# Nanobody design against a TetR/AcrR family regulator

The target is a TetR/AcrR family transcriptional regulator from Actinomycetes.

Target sequence: MTSTDTTATASTSKPAKRGRPGYDRDSLVRVCVEVFNRRGYEATSMGALAEELGISKSAIYHHVKSKEEILDAALSHSLAELEEVVASAAAQDLRAIEELEAIITESVNVLTRSLPYVTLLLRLRGNSELETAALRRRREITLRIAQLIDQAQQDGDIRSDIDARTASRLAMGMVNSIVDWFRPERAEGAAPLAQTVSGLLLGGLRKG

Starting nanobody, numbered sequentially along the chain: EVQLVESGGGLVQAGGSLRLSCVASGITLSGDILAWYRQPPGNERDWVATIWASVTKYADSVKGRFTVSRDNAKNTLYLQMNSLEPEDTATYYCWDKSNLIWGQGTLVTVSS

Structure prediction before any mutation:
């Protein structure tokens, strides 16, 4: 019985049409990352990607040579955006607490804008040199945040009874948790998420 | 002892080029936020450029003319300065923002 499948041509997604233009590389990578996030990167074969996308394996191989190439492109995308946030804040002449606020705010904006890519980055297991290199880049961001918290403590702007490295990990944990529950399609008149996160974090860190 | 030592400054005609180097000792620059600043005679230090990871940022006054780079193997930060103008005359300092360490500076004089 396939009646529901036949009627599903009126489904939310546009049904596959004969002669549909192929993906360009960027759009292919995006949809593959979404599959990786649903099924797990390690568990998803190129054949499974082809099946999920409704295209041939040769159509995928036209754009990318391997699953690892897709992973590399996705990780490079999200890391470049996050590194840009840190570098941009650093280039301004801000007090440490102001630089920290800017990084938190813009990191939330990157995360919500690039949710599938950041989700993949945050779920890395470190099973390859590619993943190990990406994890190293991720740790540098956390270290910078710890440096800023430490400097803000010395400036008298942040409470001194909290270890800066611990606070940095907790701050990043709060920001990163958004990938587990944020649904862009369900956002309804809520205050900007970046302001909420920034307010919670800085409200807890500011010296009295 | 941790030091940042700039070199490569000097006198150059307008329209010319110079490459500044900043060599670190006692510390490894890899992973640090590094910057160039300049102090024109009688003025405050102005930001010129910042590099972290592979991301670079430039002051508007130098965009398209200056390029910051680094060589982690040589523990060295560079500033390539092209199309120099008299207004670029200043003492140029490298700065390790991650460790809050300044270099001693190198003088660049651009003559008209």

All structures and outcomes here are computed predictions, not measurements, and real binding may differ.

## 1. Ala53 to Leu and Ser54 to Glu

What happens when the binder's CDR2 loop takes Ala53 to Leu and Ser54 to Glu?

Prediction: The pair is expected to help. Ala53 only grazes target Glu83, whereas the longer leucine rests against both Glu83 and Glu140. Position 54 makes no lasting contact before or after. Added packing is a plausible cause, though neither replacement is tested alone. This candidate becomes the reference, the design on which further replacements are built and judged.

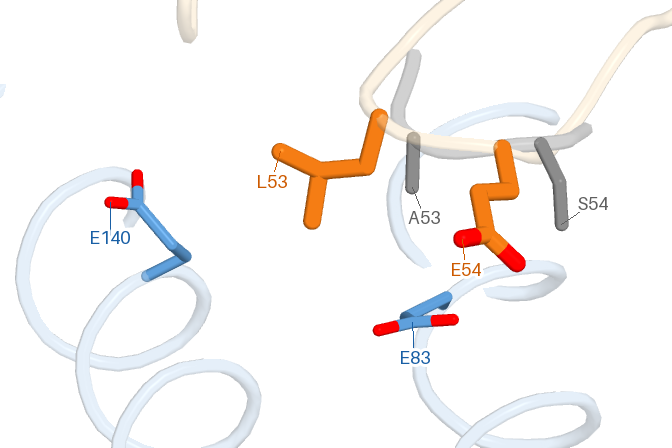
Binder Ala53 to Leu and Ser54 to Glu beside target Glu83 and Glu140, with old side chains gray, new ones orange and target residues blue. Each close-up shows one of several predicted models, with close polar atoms joined by dashes; the text follows the consensus of the predictions, so the two can differ.

## 2. Val55 to Ala

Does Val55 to Ala, in the binder's CDR2, matter?

Prediction: The calculation is essentially indifferent. Valine touches target Glu83, Glu84 and Ala87, while alanine reaches only Glu83, suggesting that the lost contacts contribute little. The reference keeps Val55.

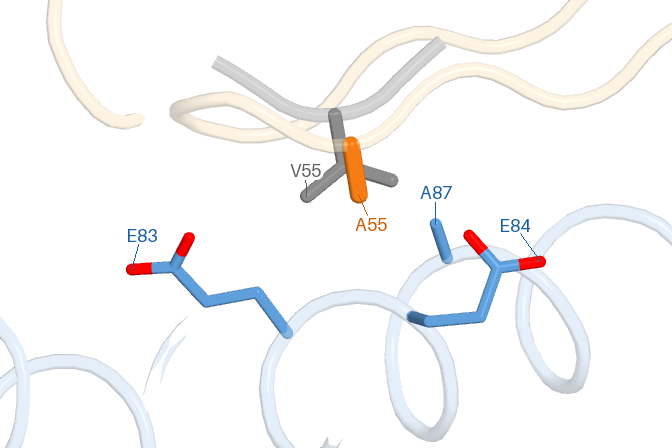
Binder Val55 to Ala, with target Glu83, Glu84 and Ala87.

## 3. Ile33 to Met and Ser98 to Leu

How does the binder fare with Ile33 to Met in CDR1 and Ser98 to Leu in CDR3?

Prediction: This candidate is strongly disfavored by the calculation. In the reference, Ile33 sits against target Ala90 and Arg144, and Ser98 brushes target Arg144 and Gln147. The candidate cannot be placed reliably on the target, so there are no new contacts to show which replacement is responsible. Neither is kept.

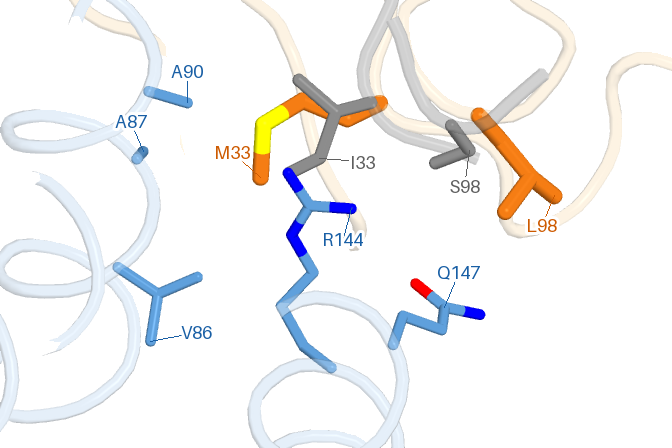
Binder Ile33 to Met and Ser98 to Leu, with target Val86, Ala87, Ala90, Arg144 and Gln147.

## 4. Ile33 to Asn and Ser98 to Pro

What about Ile33 to Asn and Ser98 to Pro at the same binder positions?

Prediction: These replacements are expected to hurt badly. Again, no dependable arrangement of the complex emerges. Asparagine puts a polar amide where isoleucine offers hydrocarbon to target Ala90 and Arg144, and proline restricts the CDR3 backbone. This candidate alone cannot separate those effects, and the reference stands.

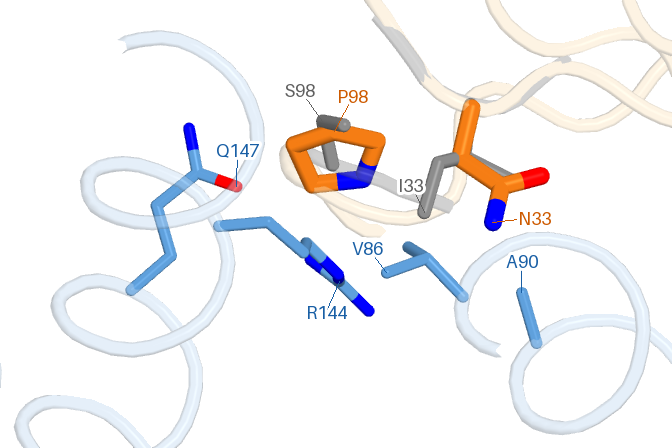
Binder Ile33 to Asn and Ser98 to Pro, overlaid on the reference pose, with target Val86, Ala90, Arg144 and Gln147.

## 5. Ser98 to Pro

What does the binder's Ser98 to Pro do by itself?

Prediction: Little change is expected. Serine's faint contacts with target Arg144 and Gln147 give way to a proline ring lying against Gln147. Since proline is tolerated, the previous loss probably stems from Ile33 to Asn. Ser98 stays in the reference.

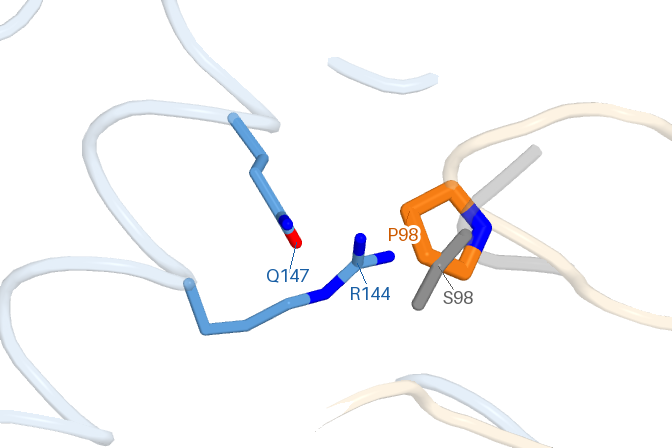
Binder Ser98 to Pro, with target Arg144 and Gln147.

## 6. Ile33 to Leu

How does Ile33 to Leu, an exchange of isomers in the binder's CDR1, turn out?

Prediction: The calculation disfavors it. Leucine meets target Ala90 and Arg144 just as isoleucine does, so the contacts do not explain the loss. Shape may matter: isoleucine branches at the beta carbon, next to the backbone, while leucine branches farther out. The replacement is dropped.

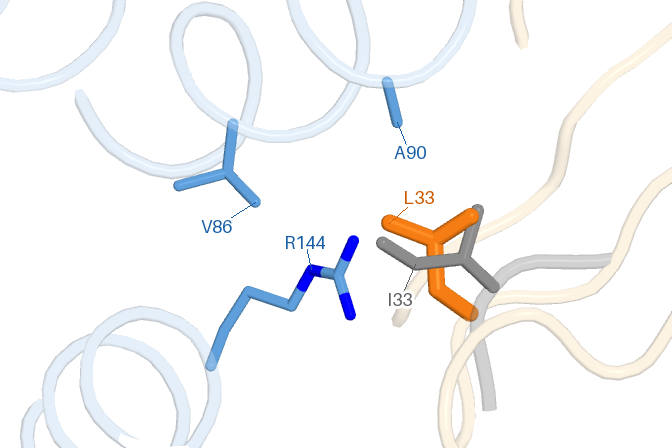
Binder Ile33 to Leu, with target Val86, Ala90 and Arg144.

## 7. Trp52 to Phe

What follows from Trp52 to Phe in the binder's CDR2?

Prediction: Phenylalanine is favored by the calculation. Both side chains lie against target Glu83, Val86, Glu140 and Ile141, but their neighbors gain contacts. Binder Leu53 and Glu54 now reach target Arg137, and Glu54 forms a backbone hydrogen bond with target Glu83. The smaller ring may let the loop settle more closely against the target's helices. Phe52 enters the reference.

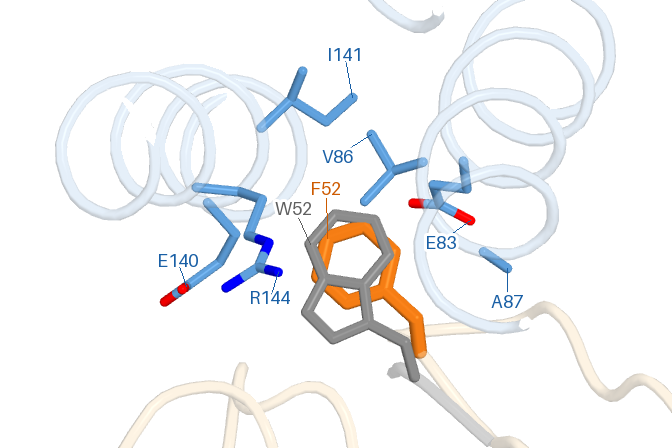
Binder Trp52 to Phe, with target Glu83, Val86, Ala87, Glu140, Ile141 and Arg144.

## 8. Ile33 to Val and Leu100 to Arg

What is the effect of pairing Ile33 to Val in the binder's CDR1 with Leu100 to Arg in CDR3?

Prediction: Together they are expected to help. Valine gives up target Ala90 but stays against Arg144, and it retains the beta branch. Leu100 scarcely reaches target Gln151, whereas the long, polar arginine lies against it and forms a hydrogen bond. Either replacement could supply the gain, and both carry forward.

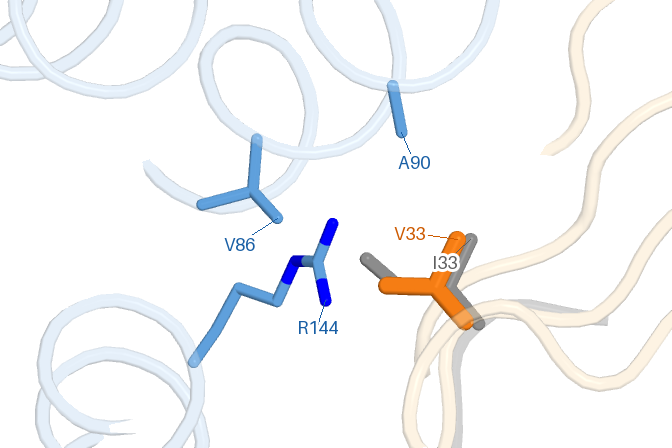
Binder Ile33 to Val, with target Val86, Ala90 and Arg144.

## 9. Phe52 to Tyr and Arg100 to Ser

How does a candidate with binder replacements Phe52 to Tyr and Arg100 to Ser compare?

Prediction: The calculation disfavors it heavily. Tyrosine, with its added hydroxyl, hydrogen-bonds to the backbone of target Glu140 and touches Ala87, but loses the packing against Glu140 and Ile141. Serine loses the hydrogen bond to target Gln151. Binder Leu53 also leaves target Arg137, and binder Glu54 loses its backbone bond to target Glu83. With both loops affected, the blame cannot be assigned. The reference is unchanged.

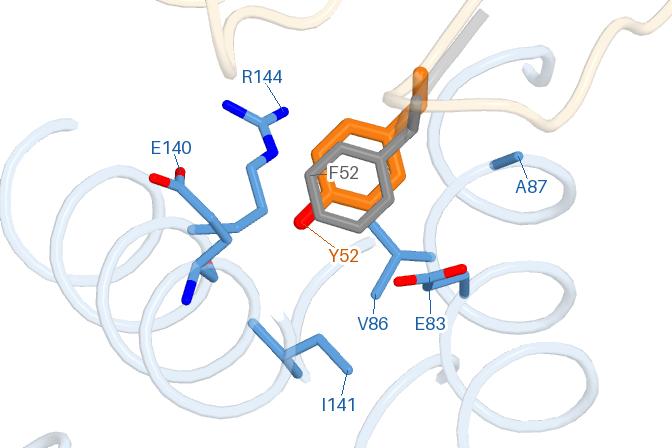
Binder Phe52 to Tyr, with target Glu83, Val86, Ala87, Glu140, Ile141 and Arg144.

## 10. Asp32 to Asn

What comes of Asp32 to Asn, which removes a charge from the binder's CDR1?

Prediction: It is expected neither to help nor to hurt. Aspartate has no stable partner on the target, and asparagine just skims target Gln147. Binder Lys97 and Ser98 gain backbone hydrogen bonds with target Gln151, and binder Arg100 gains a salt bridge to target Asp155. These extra contacts bring no clear benefit, and Asp32 stays.

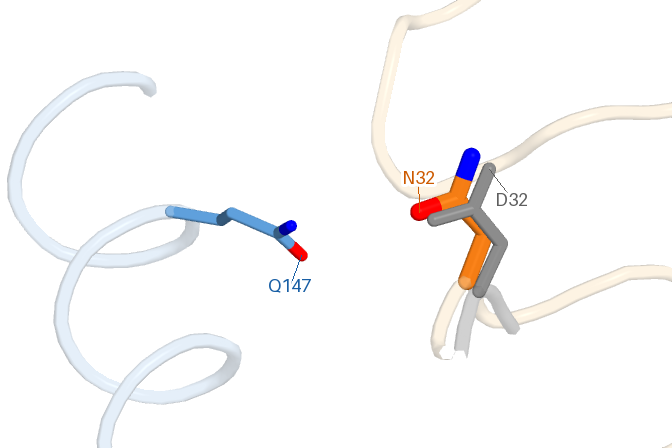
Binder Asp32 to Asn, with target Gln147.

## 11. Gly31 to Asp and Ser98 to Ala

Where do Gly31 to Asp in CDR1 and Ser98 to Ala in CDR3 leave the binder?

Prediction: The combination is expected to hurt. Glycine hardly meets target Glu140. Aspartate forms a salt bridge with target Arg136 but also presses its negative charge against Glu140. Alanine cannot make the hydrogen bond that Ser98 now has with target Gln147. Repulsion, the lost bond or both may outweigh the new bridge. Neither replacement is adopted.

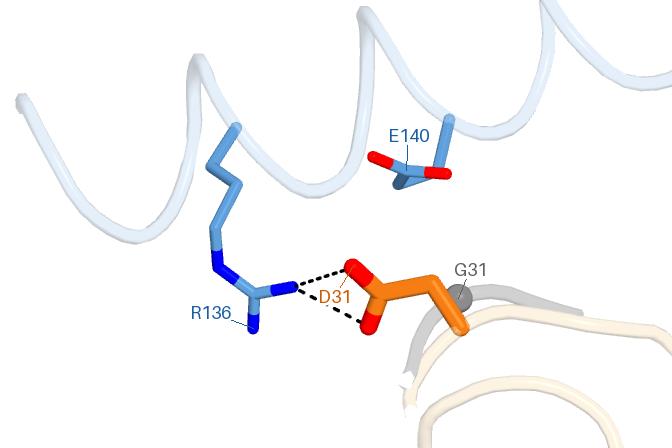
Binder Gly31 to Asp, with target Arg136 and Glu140.

## 12. Phe52 to Tyr and Leu53 to Ala

What if the binder's Phe52 to Tyr comes with Leu53 to Ala?

Prediction: This candidate comes out about level with the reference. Tyrosine trades target Glu140 and Ile141 for Ala87, and alanine keeps target Glu83 but loses Arg137 and Glu140. Binder Glu54 loses its backbone bond, while binder Lys57 shifts its packing from target Glu84 to Ala91. The contacts do not explain why these losses are tolerated, but tyrosine's effect may depend on the accompanying residues. The reference retains Phe52 and Leu53.

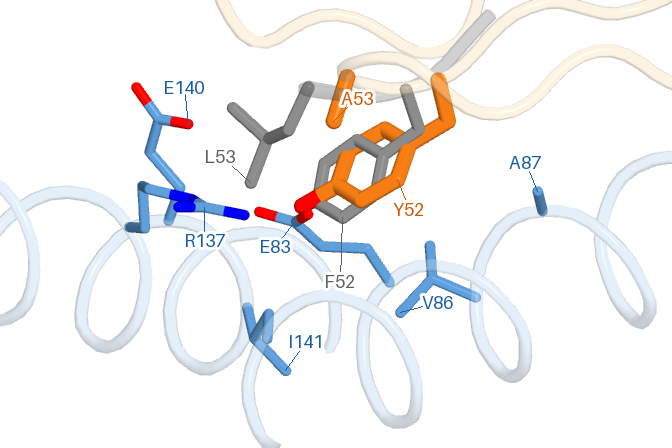
Binder Phe52 to Tyr and Leu53 to Ala, with target Glu83, Val86, Ala87, Arg137, Glu140 and Ile141.

## 13. Lys57 to Val

How does Lys57 to Val, in the binder's CDR2, affect the design?

Prediction: Valine is expected to help. Lysine makes a salt bridge to target Glu84 and a hydrogen bond to Ser88, and touches Ala87. Valine keeps only Ala87. Nearby, binder Thr50 gains target Ala87, binder Phe52 gains target Arg144, and binder Val55 exchanges target Ala87 for Ala80. A compact nonpolar group may suit this alanine surface better than a flexible, charged one that is costly to hold in place. Val57 joins the reference.

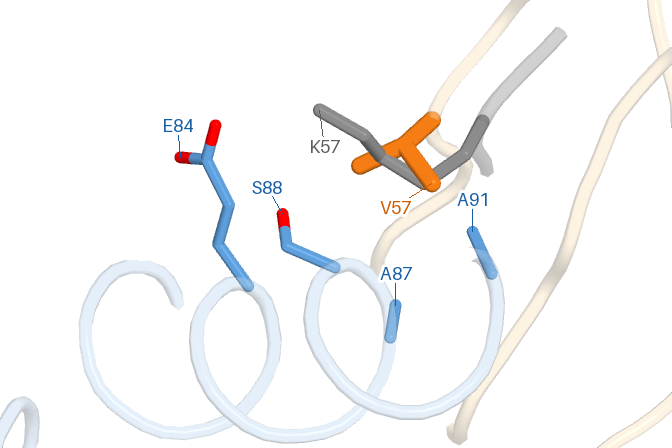
Binder Lys57 to Val, with target Glu84, Ala87, Ser88 and Ala91.

## 14. Phe52 to Arg and Glu54 to Gln

What results from Phe52 to Arg and Glu54 to Gln in the binder's CDR2?

Prediction: The pair is sharply disfavored by the calculation. Phe52 spans target Glu83, Val86, Ala87, Glu140, Ile141 and Arg144, while binder Glu54 contacts target Glu83 and Arg137. The candidate has no trustworthy placement. Arginine may be a poor substitute for a ring among nonpolar side chains and near target Arg144, although glutamine's part is unknown. Both replacements are discarded.

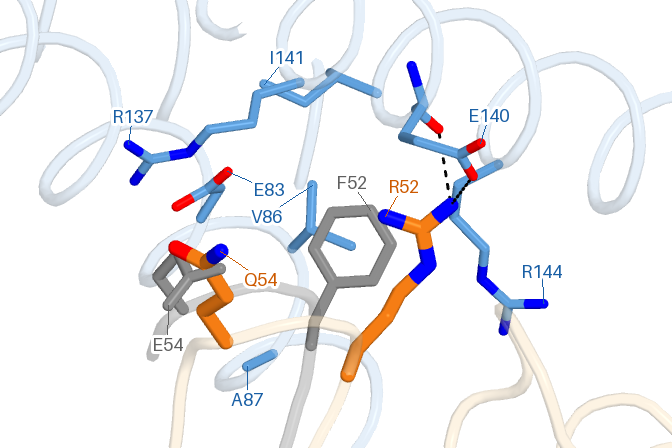
Binder Phe52 to Arg and Glu54 to Gln, with target Glu83, Val86, Ala87, Arg137, Glu140, Ile141 and Arg144.

## 15. Leu53 to His and Glu54 to His

How does the binder respond to Leu53 to His and Glu54 to His?

Prediction: The histidines are expected to hurt. His53 adds a hydrogen bond to target Glu140 but loses leucine's contact with Arg137. His54 keeps target Arg137 but loses the backbone bond to Glu83. Binder Phe52 also parts from target Glu140 and Arg144, though binder Thr50 gains target Ala91. The loop may be less well seated overall, and the reference holds.

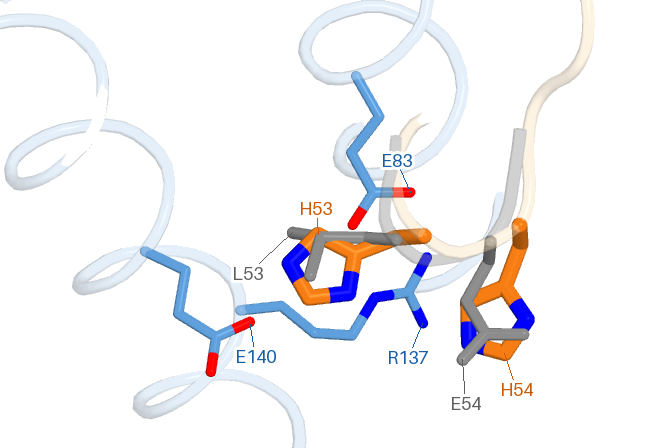
Binder Leu53 to His and Glu54 to His, with target Glu83, Arg137 and Glu140.

## 16. Gly31 to Ile and Leu53 to Pro

What do Gly31 to Ile in CDR1 and Leu53 to Pro in CDR2 do to the binder?

Prediction: They are disfavored by the calculation. Isoleucine rests against target Glu140, which glycine only grazes, and binder Thr50 gains target Ala91. Proline keeps target Glu83 but loses Arg137 and Glu140, and the backbone bond of binder Glu54 disappears. Proline may distort CDR2, or CDR1 may need glycine's flexibility. Neither replacement is kept.

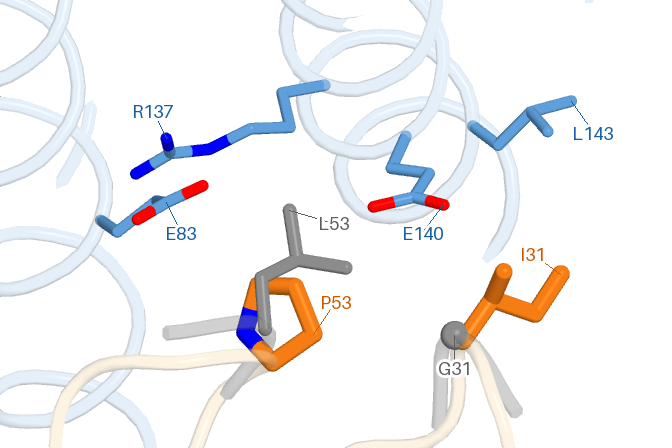
Binder Leu53 to Pro and Gly31 to Ile, with target Glu83, Arg137, Glu140 and Leu143.

## What this target wants from a binder

The best design is candidate 13, which the calculation favors over the start by a wide margin. It carries Ile33 to Val, Trp52 to Phe, Ala53 to Leu, Ser54 to Glu, Lys57 to Val and Leu100 to Arg.

Final sequence: EVQLVESGGGLVQAGGSLRLSCVASGITLSGDVLAWYRQPPGNERDWVATIFLEVTVYADSVKGRFTVSRDNAKNTLYLQMNSLEPEDTATYYCWDKSNRIWGQGTLVTVSS

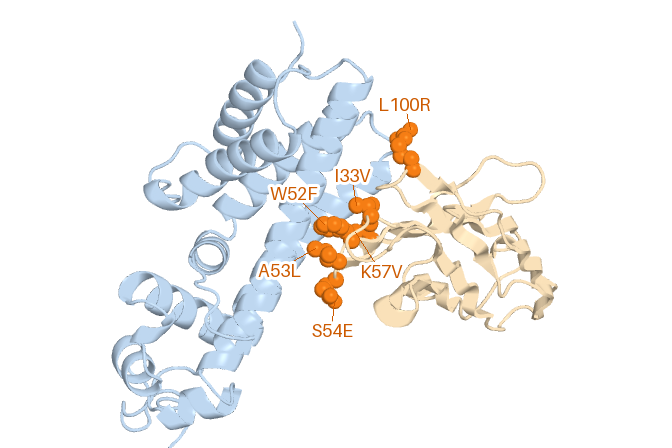
The whole final complex, with the target pale blue, the binder pale orange and side chains that differ from the start as orange spheres.

The predictions favor an interface centered on the binder's CDR2. Phenylalanine at position 52 bridges the target's helices at Val86 and Ile141, and is preferred to tryptophan. Beside it, Leu53 and Glu54 are favored as a pair, supplying packing against target Glu83, Arg137 and Glu140 and a backbone hydrogen bond. At binder position 57, a small nonpolar side chain against target Ala87 is preferred to a salt-bridging lysine, while position 55 tolerates alanine.

Outside CDR2, the predictions favor a nonpolar, beta-branched residue at binder position 33, against target Arg144. Arginine at binder position 100 reaches target Gln151, though its contribution is never isolated. Binder Ser98 hydrogen-bonds to target Gln147. Binder Trp47 rests on target Ala91, and binder Lys97 engages target Ala90 and Glu99, but neither position is varied.

The calculation disfavors leucine at binder position 33 and, within paired replacements, methionine or asparagine there, arginine at 52, histidine or proline at 53, and aspartate or isoleucine at 31. Tyr52 combined with Ser100 is also strongly disfavored. Overall, the predictions appear to reward a close fit of CDR2 more reliably than an added hydrogen bond or salt bridge.